The target was a bacterial DUF1415 domain-containing protein, possibly a single domain of it.

Target sequence: MVVGLNLCPFSHNVIAQDQVYYAICDATIDAQLKQFYVNELQRLLGANENDVATSLLMFTRGLEEFDDYLDLLDWFQQLLEKAELTEHVQLASFHPQYQFEGVAANDLSHFTNRSPYPTIHLLRQDQMTKALAHVLDPKKIYIDNIKTLNKLGRQQVEALCPWGK

Starting antibody Fv, numbered sequentially along each chain: VH: EVQLVESGGGLVQPGGSLRLSCAASGFTFSRATIHWVRQAPGKGLEWVAYIYVRDGETSYADSVKGRFTISADTSKNTAYLQMNSLRAEDTAVYYCARSRGSYSYDSPLEYWGQGTLVTVSS VL: DIQMTQSPSSLSASVGDRVTITCRASQSISSRLAWYQQKPGKAPKLLIYSASSLSSGVPSRFSGSGSGTDFTLTISSLQPEDFATYYCQQYYDLPPTFGQGTKVEIK

Predicted starting complex, target first:
């Protein structure tokens, strides 16, 4: 959905070049979740960016509640900070029930970050900087995404994203 | 609703012992991190200890290491602070608090009890 | 240990005033900073976490900003119920540490 509607400027190019690593985690135990995350950080940072530009960490068990997902996301962010890796990696968030803080619950803009599974996207800071260097107005990407969703309307957006109802 | 209720405060002589209790309700206790924070009369806040209930991990402020022990009983949804070798400088209101997140023991303290007063005096 | 220094230690203000309290960490704490409000005889109440995120039920006149070492709590239009002591607290590293507090008093 995100790539098909051109909702993420980074993802189209990276997916077309087969540079996304997809990692699946079915763990529910904290130590296993941490080990999974650490392993995937090491994989991304140890790989040539032309081979693995970015990673998607998909969680198939647990985290169905958005608040539980946000707790995990904050914990992973803390781990990134304590490892002093925030200059190299940033996290982007996706969830079937994603909601932007301060936005009406039925607003279509939430669909920009809805996904089939709870997902944490590991982004290289270097590649994000390079991708945005060619964008004249980064805020326009967000505005265009909102316009795209609004033009489609709720019925069509929900048909394209049945998990995100 | 989330509730934390401290008990067990009182007057104790220097060198004595006291056990504080923090009875919890309204959340999944086994997934929580419980902290003790104290405040001496007219003074600021000082963190004392935490327990991450799920795995039993604990940590202590240097001022209380070796004298205080934090524990939890999941069958009673209660955390405890066993205080030994008490000193006058341990006189304070003791609050228990629950951290905001389920995964991080280093997180903000979202829910607080009412506090229980401990006075260490001859 | 990371030391947290608040300024000022006290201030006097009138209802409707804009109030600013600062907090400085002895080393970078990223955005792992919380603000608490405490009224006499009561437990602290979480206002702000992650430097700028409002806790549930906190009025929008409260705002937080900063990252790294320098942080600010702002009350845009002081209300009678806002006269209290305010504490910052880092939760970046153990032990968690608090600022010494800022007492906001009625002028």
């Amino acid at each position: 959905m995100v790539v098909g509607l051109n909702l993420c400027p980074f993802s189209h190019n990276v997916i077309a070049q087969d540079q996304v690593y997809y990692a699946i985690c079915d763990a529910t135990i904290d130590a296993q979740l941490k080990q999974f995350y650490v392993n995937e950080l090491q994989r991304l940072l140890g790989a040539n960016e032309n081979d693995v530009a970015t990673s998607l960490l998909m969680f198939t068990r647990g985290l169905e509640e958005f608040d539980d997902y946000l707790d995990l996301l904050d914990w992973f962010q803390q781990l990134l900070e304590k490892a002093e890796l925030t200059e190299h990696v940033q996290l982007a968030s996706f969830h079937p029930q994603y909601q932007f803080e301060g936005v009406a619950a039925n607003d279509l803009s939430h669909f920009t970050n809805r996904s089939p599974y709870p997902t944490i996207h590991l982004l290289r800071q270097d590649q994000m900087t390079k991708a945005l260097a060619h964008v004249l107005d980064p805020k326009k990407i967000y505005i265009d995404n909102i316009k795209t969703l609004n033009k489609l309307g709720r019925q069509q957006v929900e048909a394209l994203c049945p998990w995100g109802k | 609703e989330v509730q934390l209720v401290e008990s067990g405060g009182g007057l104790v002589q220097p060198g004595g012992s006291l056990r504080l209790s923090c009875a919890a309700s309204g959340f999944t206790f086994s997934r929580a991190t419980i902290h003790w924070v104290r405040q001496a009369p007219g003074k600021g806040l000082e963190w004392v200890a935490y327990i991450y209930v799920r795995d039993g991990e604990t940590s202590y402020a240097d001022s209380v290491k070796g004298r205080f022990t934090i524990s939890a009983d999941t069958s009673k949804n209660t955390a405890y602070l066993q205080m030994n070798s008490l000193r006058a400088e341990d006189t304070a209101v003791y609050y228990c608090a629950r951290s905001r997140g389920s995964y991080s023991y280093d997180s903000p303290l979202e829910y607080w009890g009412q506090g229980t007063l401990v006075t260490v005096s001859s | 240990d990371i030391q947290m220094t608040q300024s000022p230690s006290s201030l006097s203000a009138s209802v409707g005033d804009r109030v600013t309290i600062t907090c400085r960490a002895s080393q970078s704490i990223s955005s792992r900073l919380a603000w608490y409000q405490q009224k006499p005889g009561k437990a602290p109440k979480l206002l702000i976490y992650s430097a700028s995120s409002l806790s549930s039920g906190v009025p929008s006149r409260f705002s937080g900003s900063g990252s790294g070492t320098d942080f600010t709590l702002t009350i845009s239009s002081l209300q009678p119920e806002d006269f209290a002591t305010y504490y910052c607290q880092q939760y970046y590293d153990l032990p968690p540490t608090f600022g010494q507090g800022t007492k906001v008093e009625i002028k």

All structures and outcomes here were computed, and none has been tested experimentally.

The first trial changed light Ser30 to Lys, light Arg32 to Phe and light Tyr92 to Phe. The variant's predicted affinity sank below that of the starting design. Light Ser30 had hydrogen-bonded to the target's Glu81. Light Arg32, in CDR-L1, had formed salt bridges with the target's Asp74 and Glu81, hydrogen-bonded to the Asp74 backbone and rested against Gln78. Light Tyr92 had only grazed the target. The variant could not be placed reliably, so its contacts were unknown. Losing a positive charge between acidic residues was a plausible cause, though the edits were not tested separately.

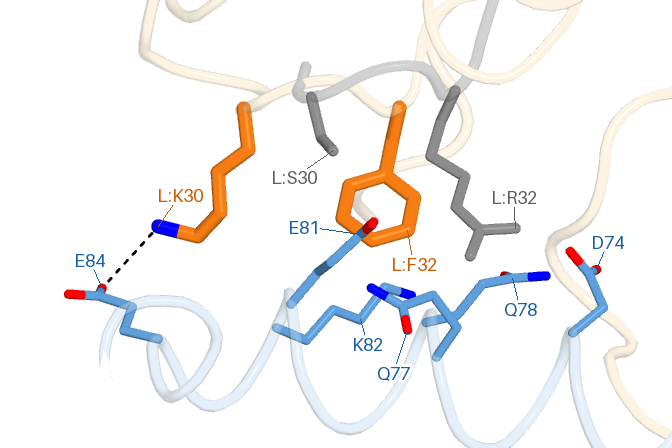
Light Arg32 to Phe and light Ser30 to Lys near the target's Asp74, Gln78 and Glu81, with old side chains gray, new ones orange and target residues blue. Dashes in these pictures mark polar contacts in a single prediction; the text counts only contacts that most of the models share.

The second trial changed heavy Ser102 to Thr, light Leu54 to Met and light Tyr92 to Ile. With these edits, the binder was predicted to hold the target more loosely. Heavy Ser102, in CDR-H3, had hydrogen-bonded to the target's Asp71 through both backbone and side chain. Light Leu54 had made no lasting contact, and light Tyr92 had just brushed the target's Glu81 and Lys82. Threonine keeps a hydroxyl, and with no dependable model of the complex, the loss could not be assigned to any one edit.

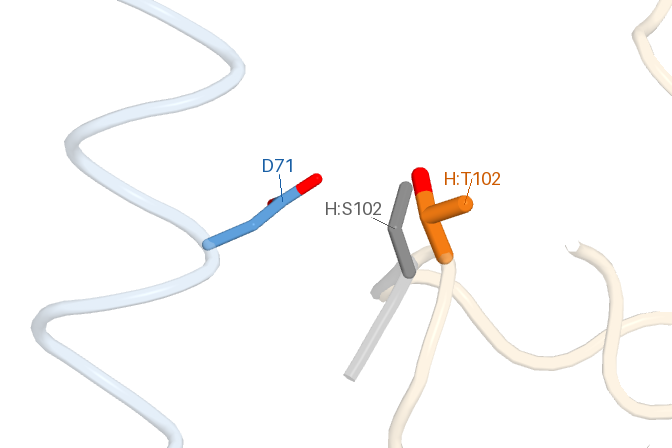
Heavy Ser102 to Thr beside the target's Asp71, with the variant overlaid on the earlier design's pose.

The third trial changed heavy Gly101 to Thr, heavy Ser104 to Val and light Tyr91 to Met. The computed verdict was a loss in affinity. Heavy Ser104 had hydrogen-bonded to the target's Gln78, which a valine side chain cannot do. Heavy Gly101 and light Tyr91 had only skimmed the target's Asp71 and Gln78, respectively. The variant's placement was uncertain, leaving both the missing hydroxyl and added bulk in CDR-H3 as possible causes.

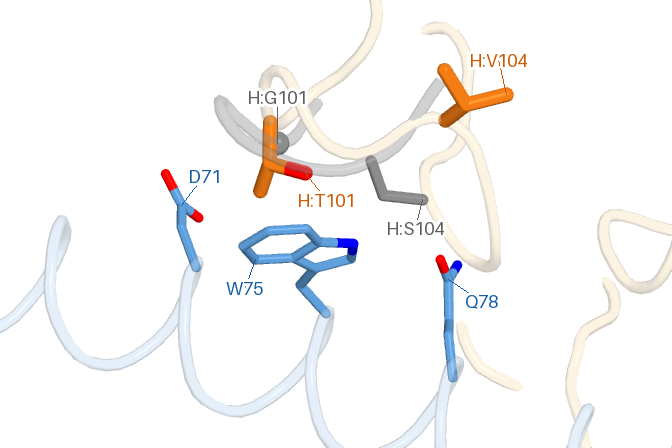
Heavy Ser104 to Val and heavy Gly101 to Thr, overlaid on the earlier pose, with the target's Asp71, Trp75 and Gln78.

The fourth trial changed heavy Gly101 to Met, heavy Ser104 to Thr and heavy Asp106 to Tyr. Predicted affinity fell below that of the best design so far. Heavy Asp106 had made a salt bridge with the target's Lys82 and a backbone hydrogen bond to Gln78. Tyrosine removed the charge needed for that bridge, while the other edits enlarged small residues in the same loop. No trustworthy pose emerged to distinguish these effects.

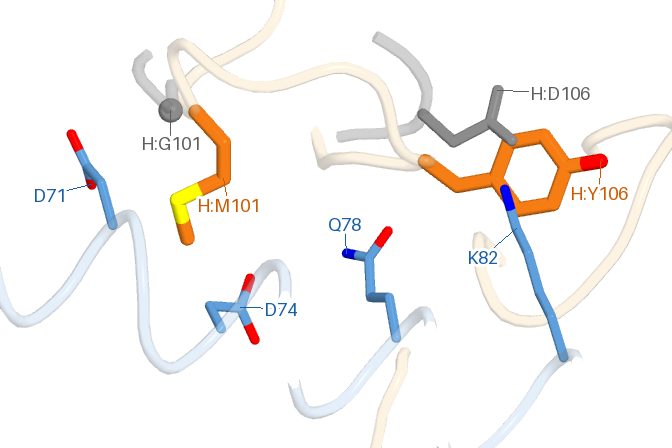
Heavy Asp106 to Tyr and heavy Gly101 to Met with the target's Asp71, Asp74, Gln78 and Lys82.

The fifth trial changed heavy Ser104 to Arg alone. The binder was expected to bind less tightly as a result. Serine's short hydrogen bond to the target's Gln78 gave way to a long, charged side chain, and the complex could not be modelled with confidence. Together with the valine and threonine variants, this suggested that the position had little spare room.

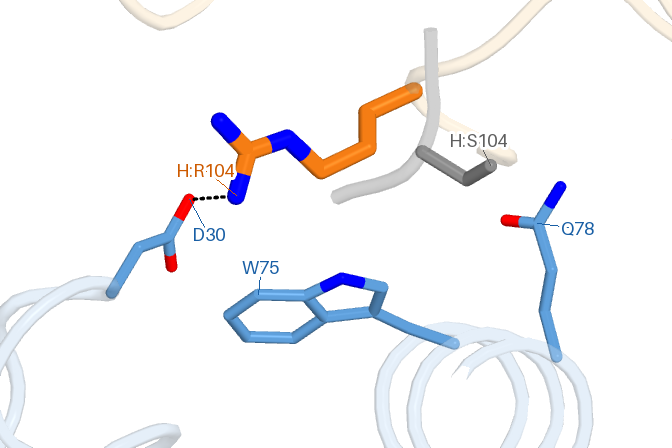
Heavy Ser104 to Arg with the target's Asp30, Trp75 and Gln78.

The sixth trial changed heavy Gly101 to Ser. The prediction was again a drop in affinity. The glycine had hardly touched the target's Asp71, and the variant had no reliable pose, so contacts did not explain the result. Glycine permits backbone angles that other residues resist, and CDR-H3 may have depended on that freedom.

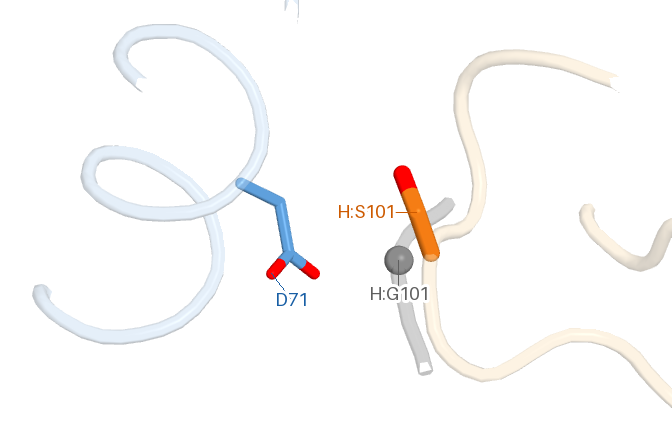
Heavy Gly101 to Ser beside the target's Asp71.

The seventh trial changed heavy Arg54 to Lys, in CDR-H2. The variant's predicted affinity rose above that of the best design so far, and the edit was carried forward. Lysine lay against the target's Asp30 and formed a salt bridge with it, just as arginine had. Elsewhere, heavy Arg31 gained a salt bridge with the target's Asp68, while heavy Asp106 lost its backbone hydrogen bond to Gln78. The slimmer positive side chain may have let the binder settle a little differently.

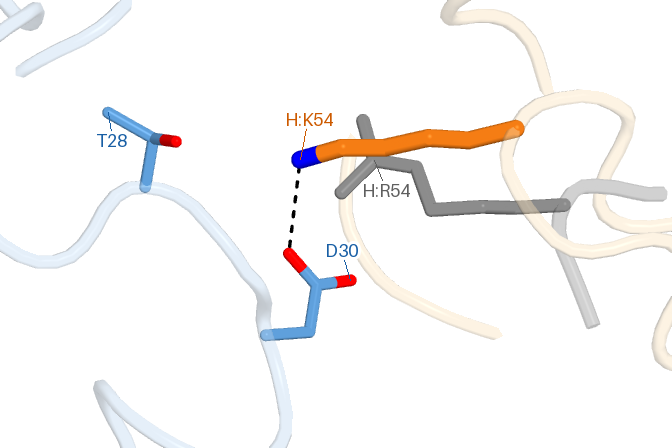
Heavy Arg54 to Lys with the target's Thr28 and Asp30.

The eighth trial changed heavy Ser102 to Arg. With this edit, modelled binding loosened. The serine had hydrogen-bonded to the target's Asp71 and sat against it, whereas arginine reached to Asp68 for a salt bridge. Heavy Arg31 lost its own bridge to Asp68, so the new arginine apparently just took over a partner. New hydrogen bonds from heavy Lys54 to the target's Thr28 backbone and from the light Tyr91 backbone to Gln78 did not make up the difference.

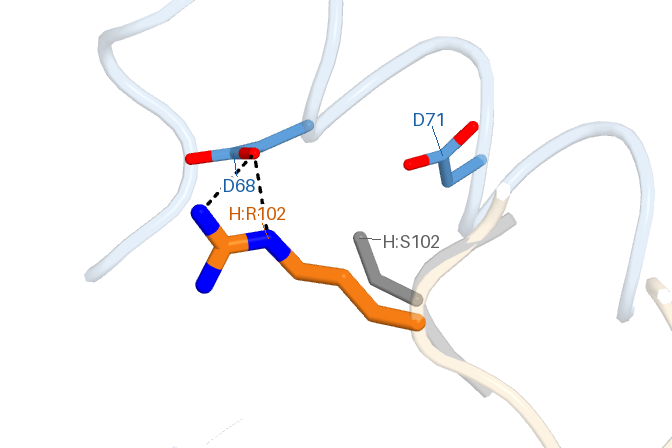
Heavy Ser102 to Arg with the target's Asp68 and Asp71.

The ninth trial changed heavy Ser102 to Leu, heavy Tyr103 to Leu and light Arg32 to Gly. The computed result was a large loss in affinity. Heavy Tyr103 had nestled against the target's Asp30, Asp71, Leu72 and Trp75, a surface that suits a broad aromatic ring. The edits removed that ring, the heavy Ser102 hydroxyl and the light Arg32 salt bridges to the target's Asp74 and Glu81. The variant found no convincing placement, and the damage could not be apportioned.

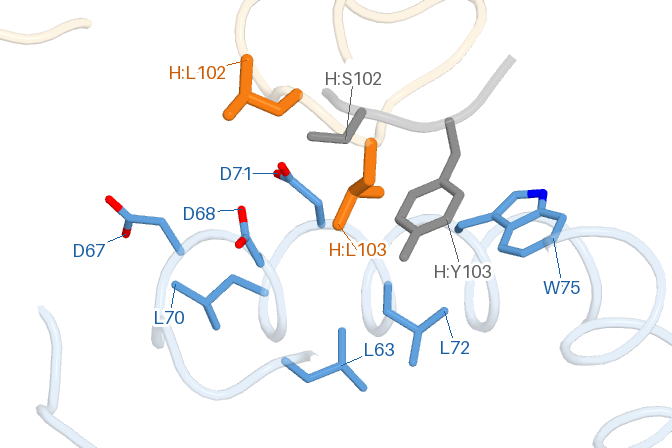
Heavy Tyr103 to Leu and heavy Ser102 to Leu, overlaid on the earlier pose, near the target's Asp68, Asp71, Leu72 and Trp75.

The tenth trial changed heavy Arg100 to Met. Predicted affinity sank far below that of the best design so far. The arginine had made only glancing contact with the target's Asp71, and the variant could not be positioned reliably. Direct contacts therefore explained little. The arginine may have supported the loop or offered general attraction to this acidic surface.

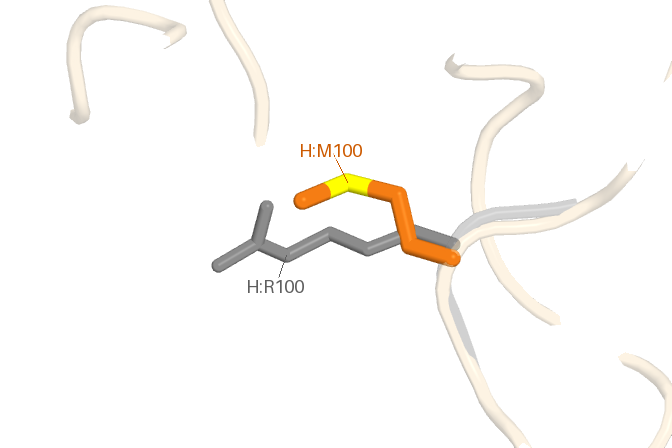
Heavy Arg100 to Met, overlaid on the earlier pose, with no target residue near enough to draw.

The eleventh trial changed heavy Ser99 to Pro. The binder was predicted to bind much more loosely. This serine, at the base of CDR-H3, had no persistent target contact, and the variant's pose was uncertain. Proline restricts the backbone and lacks an amide hydrogen, so it may have distorted the loop.

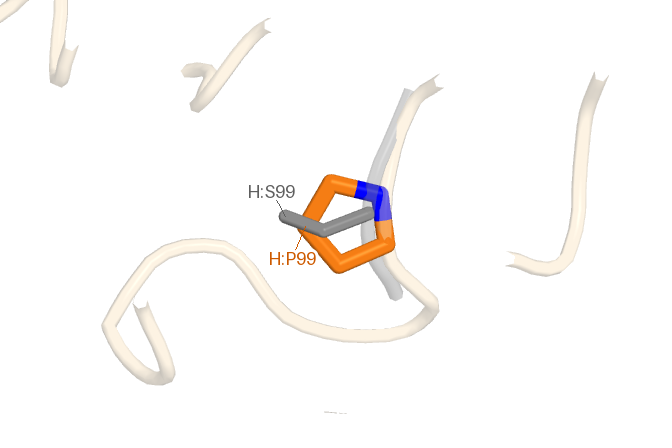
Heavy Ser99 to Pro, with no target residue near enough to draw.

The twelfth trial changed heavy Tyr52 to Lys, heavy Ser102 to Thr and heavy Tyr105 to Pro. The prediction was a large gain in affinity, and all three edits were carried forward. Heavy Tyr52 had hydrogen-bonded to the target's Asp30 and leaned on it; lysine made a salt bridge instead, joining heavy Lys54. Heavy Thr102 hydrogen-bonded to the target's Asp71 through backbone and side chain. Heavy Pro105 gave up the tyrosine's hydrogen bond to the target's Lys82 and made no stable contact. However, heavy Ser104 now packed against the target's Trp75, and heavy Asp106 regained its backbone bond to Gln78. Proline may have helped shape the loop, but its effect was not isolated. Threonine, also present in the second trial, was evidently acceptable in this setting.

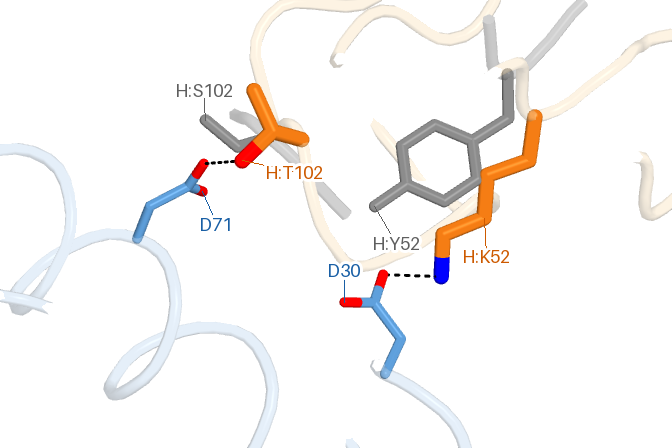
Heavy Ser102 to Thr and heavy Tyr52 to Lys with the target's Asp30 and Asp71.

The thirteenth trial changed heavy Thr102 to Val. Predicted affinity stayed about level with the best design so far, which kept its threonine. Valine lost the hydrogen bonds to the target's Asp71 and only brushed that residue and Asp30. Since valine and threonine are similar in shape, compact size seemed to matter more here than hydrogen bonding.

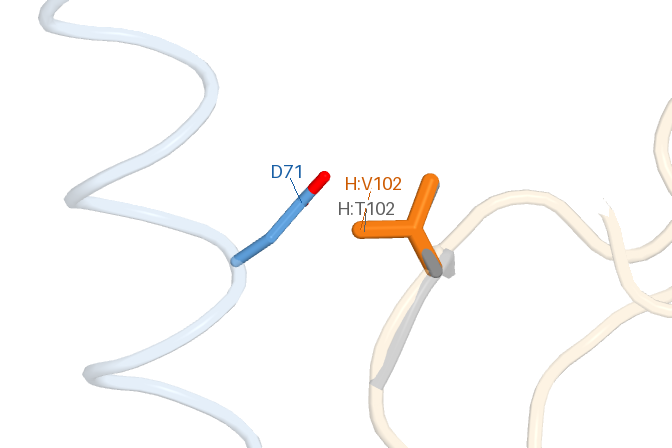
Heavy Thr102 to Val beside the target's Asp71.

The fourteenth trial changed heavy Lys52 back to Tyr. With the reversal, the binder was expected to hold the target less tightly, so lysine stayed. The salt bridge to the target's Asp30 became a hydrogen bond, and heavy Ser104 lost its packing against Trp75. This isolated heavy Lys52 as a contributor to the earlier gain, probably because its charge complemented the aspartate.

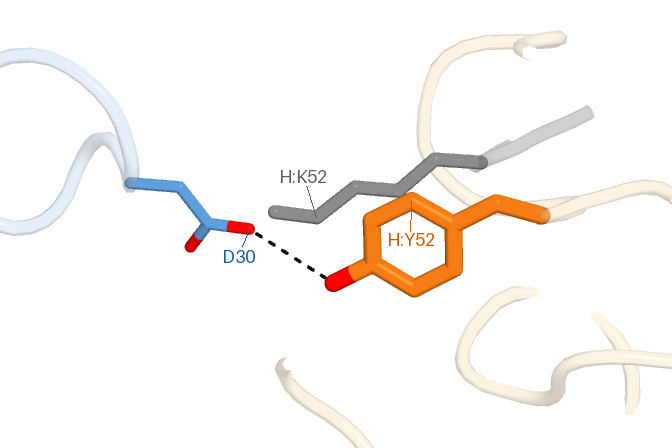
Heavy Lys52 to Tyr beside the target's Asp30.

The best design overall came from the twelfth trial and carried heavy Tyr52 to Lys, Arg54 to Lys, Ser102 to Thr and Tyr105 to Pro, with the light chain unchanged. It was predicted to bind far better than the start, with moderate confidence in the modelled interface.

Final sequence: VH: EVQLVESGGGLVQPGGSLRLSCAASGFTFSRATIHWVRQAPGKGLEWVAYIKVKDGETSYADSVKGRFTISADTSKNTAYLQMNSLRAEDTAVYYCARSRGTYSPDSPLEYWGQGTLVTVSS VL: DIQMTQSPSSLSASVGDRVTITCRASQSISSRLAWYQQKPGKAPKLLIYSASSLSSGVPSRFSGSGSGTDFTLTISSLQPEDFATYYCQQYYDLPPTFGQGTKVEIK

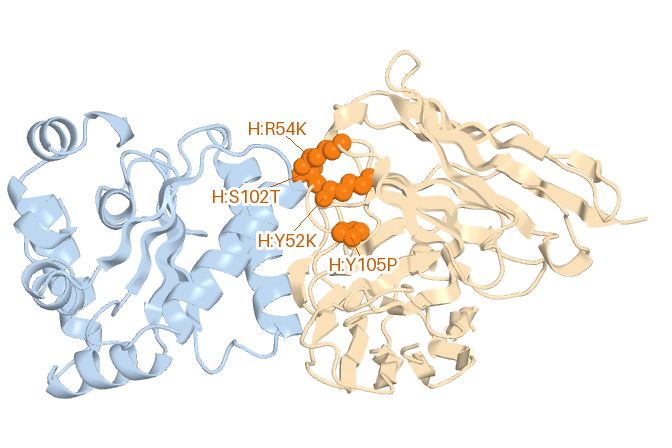
The whole final complex, with the target pale blue, the binder pale orange and the side chains that differ from the start as orange spheres.

The predictions favored positive side chains facing the target's acidic, largely helical surface: heavy Lys52 and Lys54 at Asp30, heavy Arg31 at Asp68, and light Arg32 at Asp74 and Glu81. The target's Lys82 took the opposite charge, from heavy Asp106 and light Asp93, along with contact from light Tyr92. Between these regions, the models favored the aromatic heavy Tyr103 against the target's Leu72 and Trp75, a compact residue at heavy 102 beside Asp71, and the small, polar heavy Ser104 at Gln78. They disfavored arginine at heavy 102 or 104, and combinations that removed heavy Tyr103, heavy Asp106 or light Arg32. Although heavy Ser99, Arg100 and Gly101 made little or no contact with the target, every replacement tried was in a variant predicted to bind worse, which argued for leaving them alone.